Scientist: The target is the protein component of bacterial ribonuclease P, the enzyme that trims the 5′ ends of precursor tRNAs.

Its sequence is: MIHVGERVRYFFRKENRVKRRADFLDAYAHGKSYRRRGVHVFIRERESPDLPTRLGITVTRKVGRAVVRNRLKRVVREVFRLALPRLKSGFTVIVNVGPAATQMTFHELQAELHSVWTQARIWKDDDSAEN

The starting design, a 67-residue minibinder, is: ESENFEEYLENINEESLKKLVKILKGLPKEEAIRILENAGEIYSWDSDDKKILELFREAIEEFKKRQ

Predicted complex (target, then binder):
Amino acid sequence: MIHVGERVRYFFRKENRVKRRADFLDAYAHGKSYRRRGVHVFIRERESPDLPTRLGITVTRKVGRAVVRNRLKRVVREVFRLALPRLKSGFTVIVNVGPAATQMTFHELQAELHSVWTQARIWKDDDSAEN
Amino acid sequence: ESENFEEYLENINEESLKKLVKILKGLPKEEAIRILENAGEIYSWDSDDKKILELFREAIEEFKKRQ
């Protein structure tokens, strides 16, 4: 059972999307950078920890045709959506997807992204671990 | 018309880099430099185009010279 395994609905709403250019630029300018196989992630604290955590995704055209790129965007959104009830609020997360991601399964991409969430200490439970 | 920043990053070429630089002129130079450094690093991850990488380096140096 996942720690949010009750009847928690896994929502990905408008408020969980990065839409504005300024928010992408802020994350690139001020976010912490995490590089993993297939993904490069920026994580930036929002101006208030009470604001929803949100996701922006880029997929380089070098990955392939639009169908392939859109599939990878869906995978990253699904990984994020499933994790979101366990993530702290108050973050902007930008995921840049590179060509290596085409060689990765859902579980492999999930593992890489979860590793970033762990290192960035954005899991709700990580605060109790202190470091 | 559309200010979709993702499009600039998803298809970086000489034209889209010029547009990015123009947008960045409205920011403090330290932010512009960091954005270019990060965008260039991501670009180099999926491309070996030395001309575009050189344009990133040139843009960064131009911002470093500004007040």

What is the site like?

Colleague: It spans a target helix carrying F24, L25, Y28 and A29, strands bearing H40, T58 and N96, and a basic patch of R61, K62 and K73. The binder faces it mainly with its first and third helices. Every structure and effect here is computed, not measured, with effects reflecting how a model rates the predicted interface.

Scientist: Each mutant builds on the reference, our best design so far. What do binder edits E10->Q and L27->F do?

Colleague: The mutant ranks worse, so the starting design remains the reference. Glutamine keeps the hydrogen bond to target V59's backbone, but the salt bridge with target K73 becomes a hydrogen bond. F27, in a loop, packs more closely against target L25. The lost charge may be responsible, though neither edit is isolated.

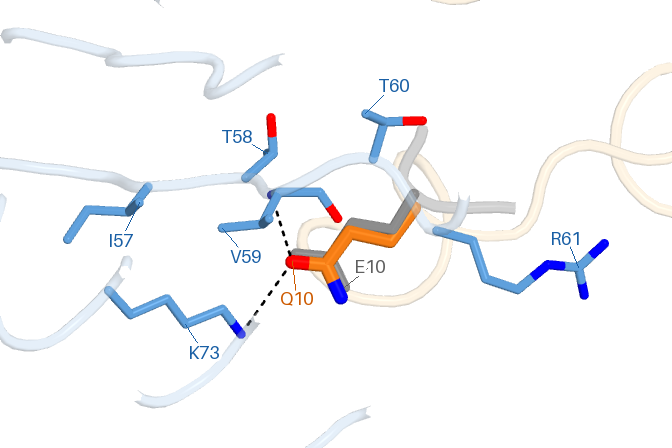
E10->Q near target V59, R61 and K73, with the old side chain gray, the new one orange and target residues blue. Dashes in these pictures mark polar contacts in a single prediction; the discussion ignores those that don't recur across predictions.

Scientist: What about A39->L with D46->S, in the third helix?

Colleague: This pair scores above the reference and replaces it. Leucine packs against target Y28, which alanine only grazed. Serine keeps the hydrogen bond to target T60 but gives up target K62 and P99, while binder D48 gains a salt bridge to that lysine. Covering the tyrosine ring plausibly helps, but either edit could contribute.

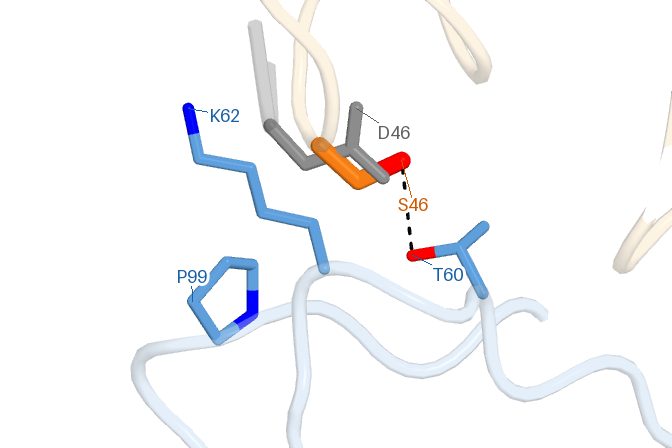
D46->S beside target T60, K62 and P99.

Scientist: And E1->D, S2->A and W45->M?

Colleague: Predicted binding is stronger, and all three carry forward. D1 remains marginal, but A2 rests against target K19 and R20 and makes a backbone hydrogen bond with that lysine, where serine had no steady contact. In the third helix, methionine keeps tryptophan's packing on target H40, N96 and G98 while touching fewer neighbours. A better seated helix start could explain the gain, as could the more flexible side chain.

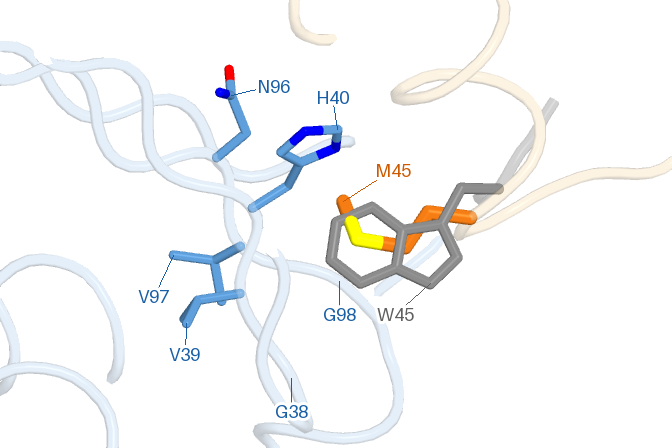
W45->M near target H40, N96 and G98.

Scientist: How do L9->V, I35->T and E37->Q fare together?

Colleague: They rank far worse and are dropped. In the first helix, valine keeps target T58 but no longer reaches target F24 or Y28. In the third, threonine only brushes target L25, Y28 and A29, where isoleucine packed. Position 37 has no steady contact either way, so lost hydrophobic packing is the likely cause.

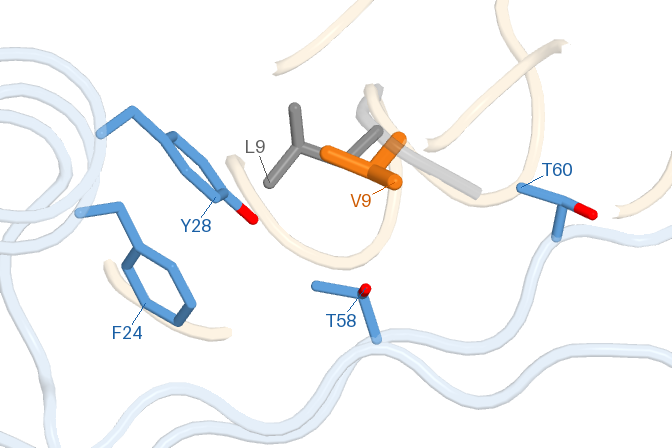
L9->V near target F24, Y28 and T58.

Scientist: What does I35->T do alone?

Colleague: It scores far below the reference, so this edit suffices for a large loss. Again, packing against target L25, Y28 and A29 fades. Threonine is branched like isoleucine but smaller and polar, presumably a poor cover for that hydrophobic patch. Whether L9->V also does harm stays open.

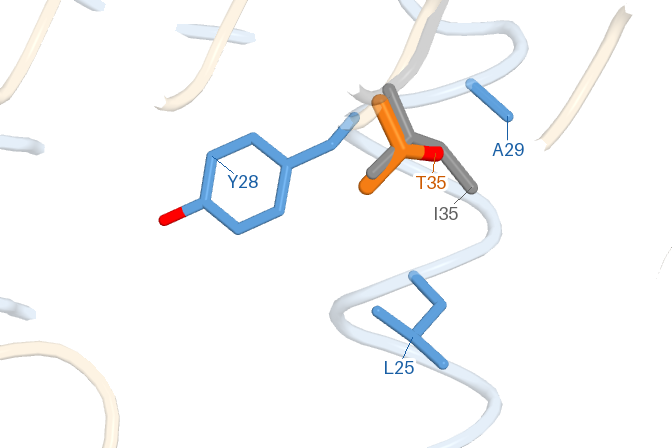
I35->T facing target L25, Y28 and A29.

Scientist: And E6->V, in the first helix?

Colleague: It is predicted to be beneficial, giving a new reference. Both side chains pack on target F24, but valine offers the ring a nonpolar surface without a nearby carboxylate. That probably matters more than the few contacts lost elsewhere, including binder L9's with the same ring.

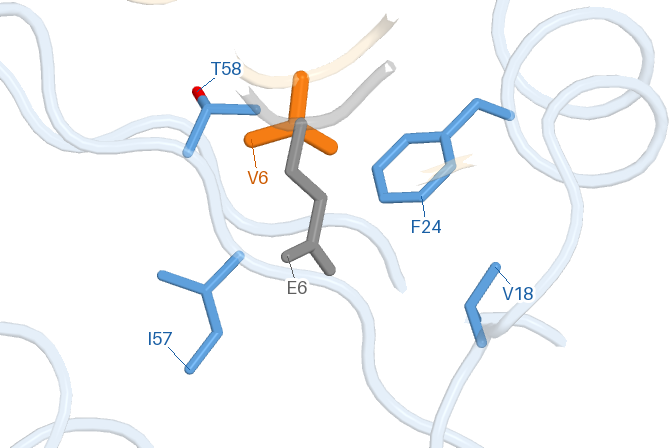
E6->V beside target F24.

Scientist: What happens with D1->S?

Colleague: It ranks about the same, and the reference stands. Aspartate only skims target K19 and R21, and serine skims just the arginine, so the terminal charge seems to contribute little.

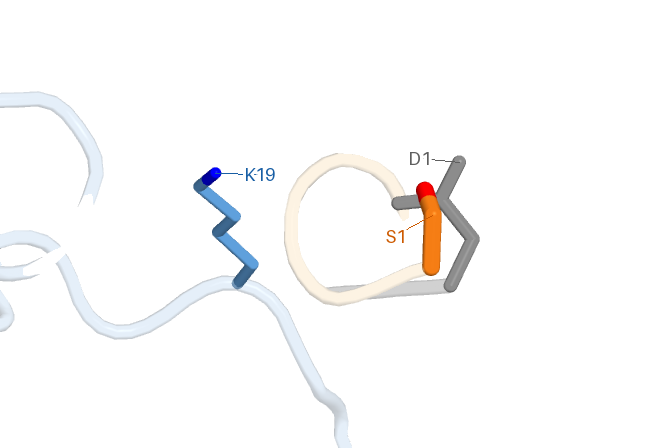
D1->S near target K19.

Scientist: How about F5->L, E31->I and L39->H?

Colleague: They are predicted to weaken binding greatly and are set aside. L5, in the first helix, still meets target R21, F24 and L25, but without an aromatic ring. I31, in the third, loses the hydrogen bond to target H30 and most packing there and on target A29. H39 stays against target Y28 but is more polar than leucine. Any of these could contribute.

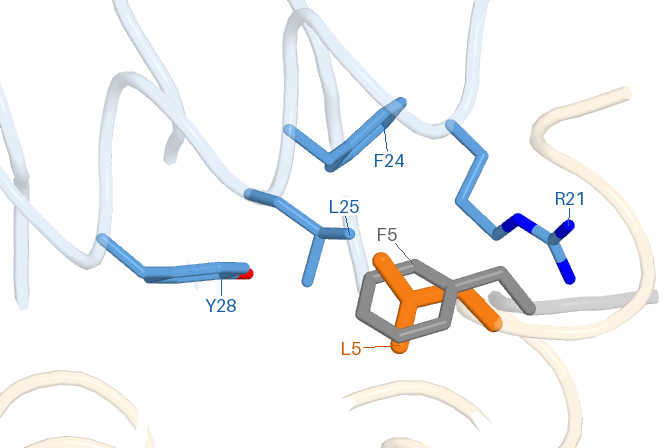
F5->L among target R21, F24, L25 and Y28.

Scientist: And I35->M with L39->V?

Colleague: That mutant ranks far worse, leaving the reference in place. Methionine still contacts target L25, Y28 and A29, while the shorter valine hardly reaches the tyrosine. Binder E31 and R34 also stop packing on target A29, though the arginine gains a hydrogen bond to its backbone. Both edits are nonpolar, which suggests that shape matters here too.

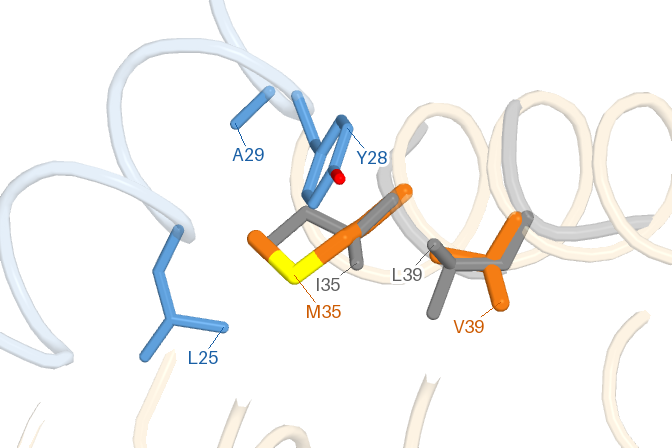
I35->M and L39->V near target L25, Y28 and A29.

Scientist: What does E41->S do, in the third helix?

Colleague: It scores level with the reference and is not kept. The salt bridge to target R35 becomes a hydrogen bond, so the charge pairing appears dispensable.

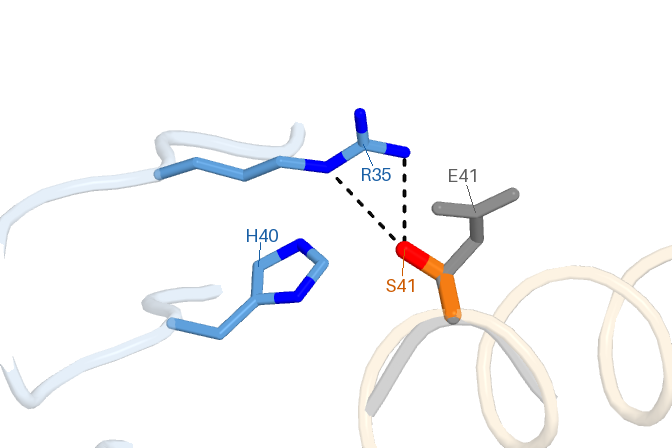
E41->S near target R35 and H40.

Scientist: What about F5->Y, E10->K and R34->Y?

Colleague: Predicted binding is far weaker, and we keep the reference. The mutant has no reliable placement on the target, so only the old contacts offer clues. Y5 adds a hydroxyl where phenylalanine met target F24 and L25, K10 puts a positive charge where glutamate paired with target K73, and Y34 replaces an arginine lying against target A29. Charge repulsion is plausible, but unproven.

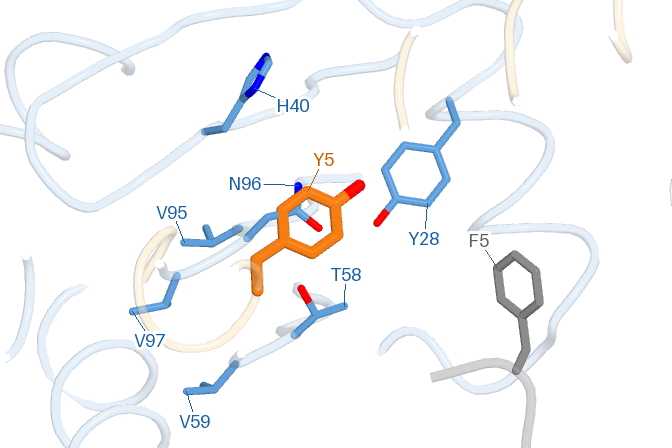
F5->Y, with the mutant laid onto the reference's pose, near target Y28, H40, T58 and N96.

Scientist: And D1->Y?

Colleague: It is predicted to be neutral, so D1 stays. Even this large ring only grazes target R21, finding no surface to settle on.

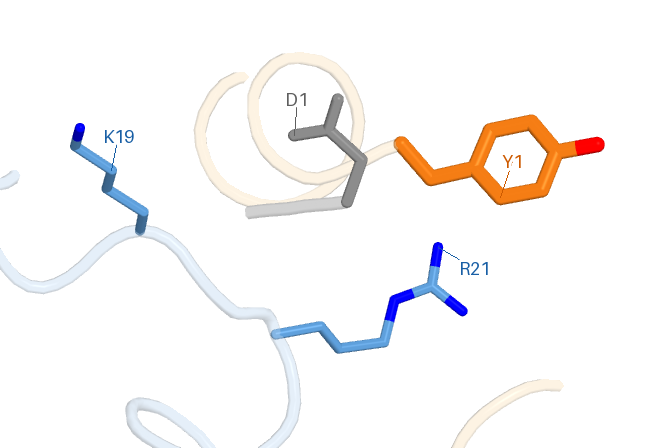
D1->Y near target K19 and R21.

Scientist: How does D1->Q compare?

Colleague: The ranking is essentially unchanged, and the reference holds. Glutamine brushes target K19 and R21 as aspartate does, consistent with a chain end that is largely exposed to solvent.

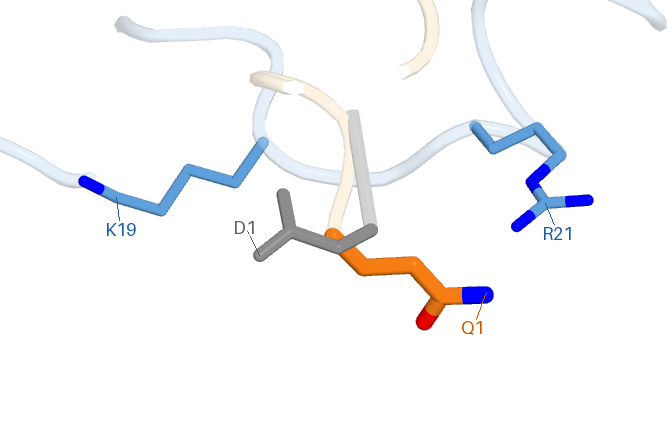
D1->Q near target K19 and R21.

Scientist: What about E41->A?

Colleague: It scores about the same and is not adopted. Alanine loses the salt bridge and makes only faint contact with target R35 and H40. Apparently this position needs neither a charge nor a hydrogen bond.

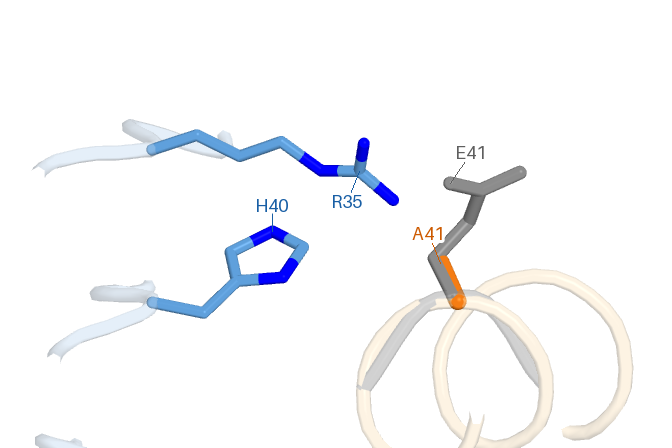
E41->A near target R35 and H40.

Scientist: And S46->W?

Colleague: Predicted binding is about unchanged, so serine stays. In the reference, it lies against target K62 and P99. Tryptophan spreads over target T60 and N96 through P99, but binder M45 loses target V39, N96 and G98 and shifts to target R35. The neighbours seem to trade surface, with no net gain.

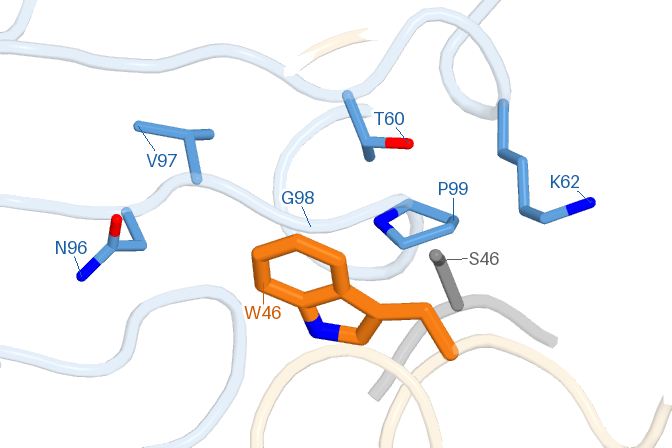
S46->W near target T60, K62 and N96 through P99.

Scientist: What do I35->L and L39->Q do?

Colleague: They score far below the reference and are discarded. No dependable bound arrangement emerges. Leucine changes the branching of the residue that covered target L25, Y28 and A29, and glutamine brings a polar amide to where L39 met the tyrosine. Either might disrupt that patch.

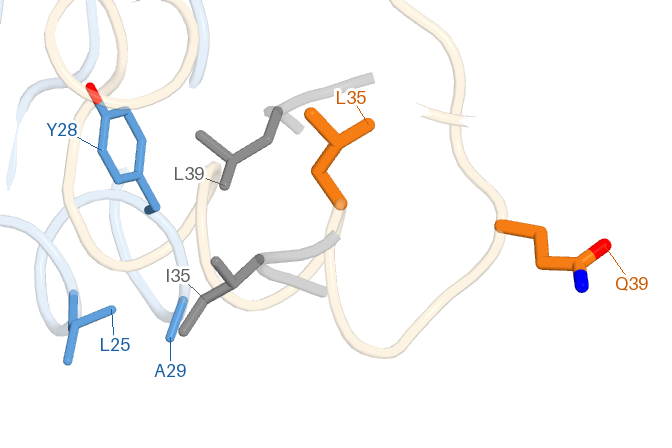
I35->L and L39->Q, with the mutant laid onto the reference's pose, near target L25, Y28 and A29.

Scientist: How about D1->A with E10->Y?

Colleague: The pair is predicted to be strongly deleterious, so the reference remains. A1 just skims target R21. Tyrosine keeps the backbone hydrogen bond with target R61 and packs on target T60, R61 and R69, but loses the K73 salt bridge and the bond to target V59's backbone. Since position 1 tolerates varied residues, losing the glutamate is the likelier cause.

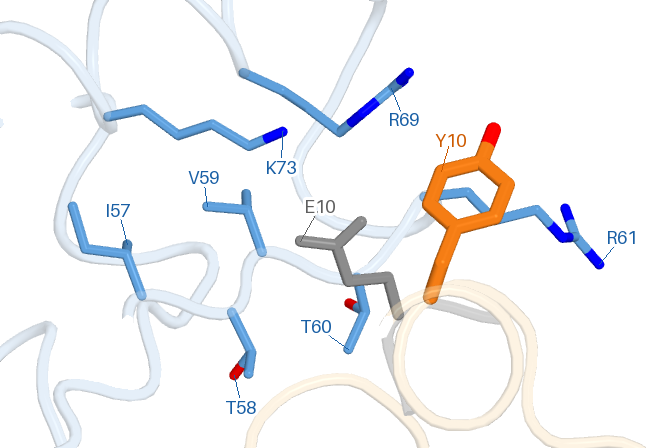
E10->Y near target V59, T60, R61, R69 and K73.

Scientist: And D1->N with V6->A?

Colleague: This ranks worse and is not retained. N1 has no steady contact. A6 still touches target F24, but binder A2 loses that ring along with its packing and backbone hydrogen bond at target K19. The smaller residue at 6 may loosen the helix start, though the asparagine could share the blame.

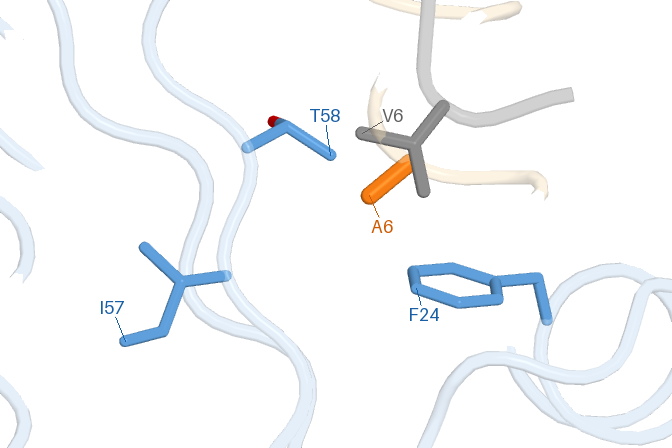
V6->A near target F24, I57 and T58.

Scientist: Which design comes out best overall?

Colleague: The one carrying E1->D, S2->A, E6->V, A39->L, W45->M and D46->S. It ranks far better than the start, with a confidently predicted interface.

Its sequence is: DAENFVEYLENINEESLKKLVKILKGLPKEEAIRILENLGEIYSMSSDDKKILELFREAIEEFKKRQ

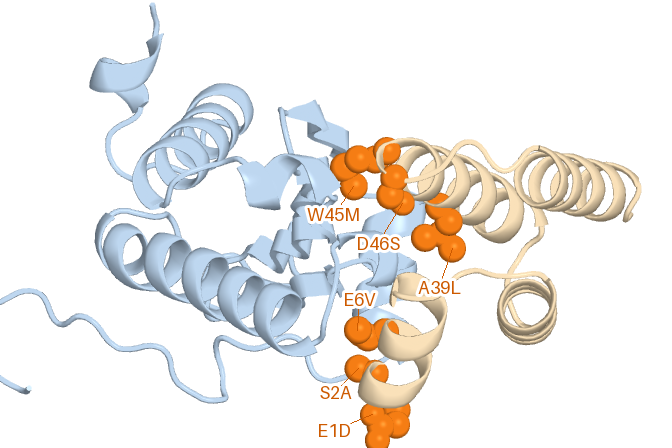
The final complex, with the target pale blue, the binder pale orange and side chains that differ from the start as orange spheres.

Scientist: So what does this target want from a binder?

Colleague: The predictions favor close hydrophobic cover of its F24, L25, Y28 and A29. Single edits support isoleucine over threonine at binder position 35 and valine over glutamate at 6. Combined edits suggest keeping binder F5, L9 and L39, and two glutamates: E10 for target K73 and the V59 backbone, and E31 for target H30. Binder A2 at the helix start and I42 and M45 on the strands complete the modelled interface, while positions 1, 41 and 46 tolerate the alternatives tried. The predictions argue against shrinking or reshaping the side chains around target Y28, making them polar, or removing the negative charge at binder position 10.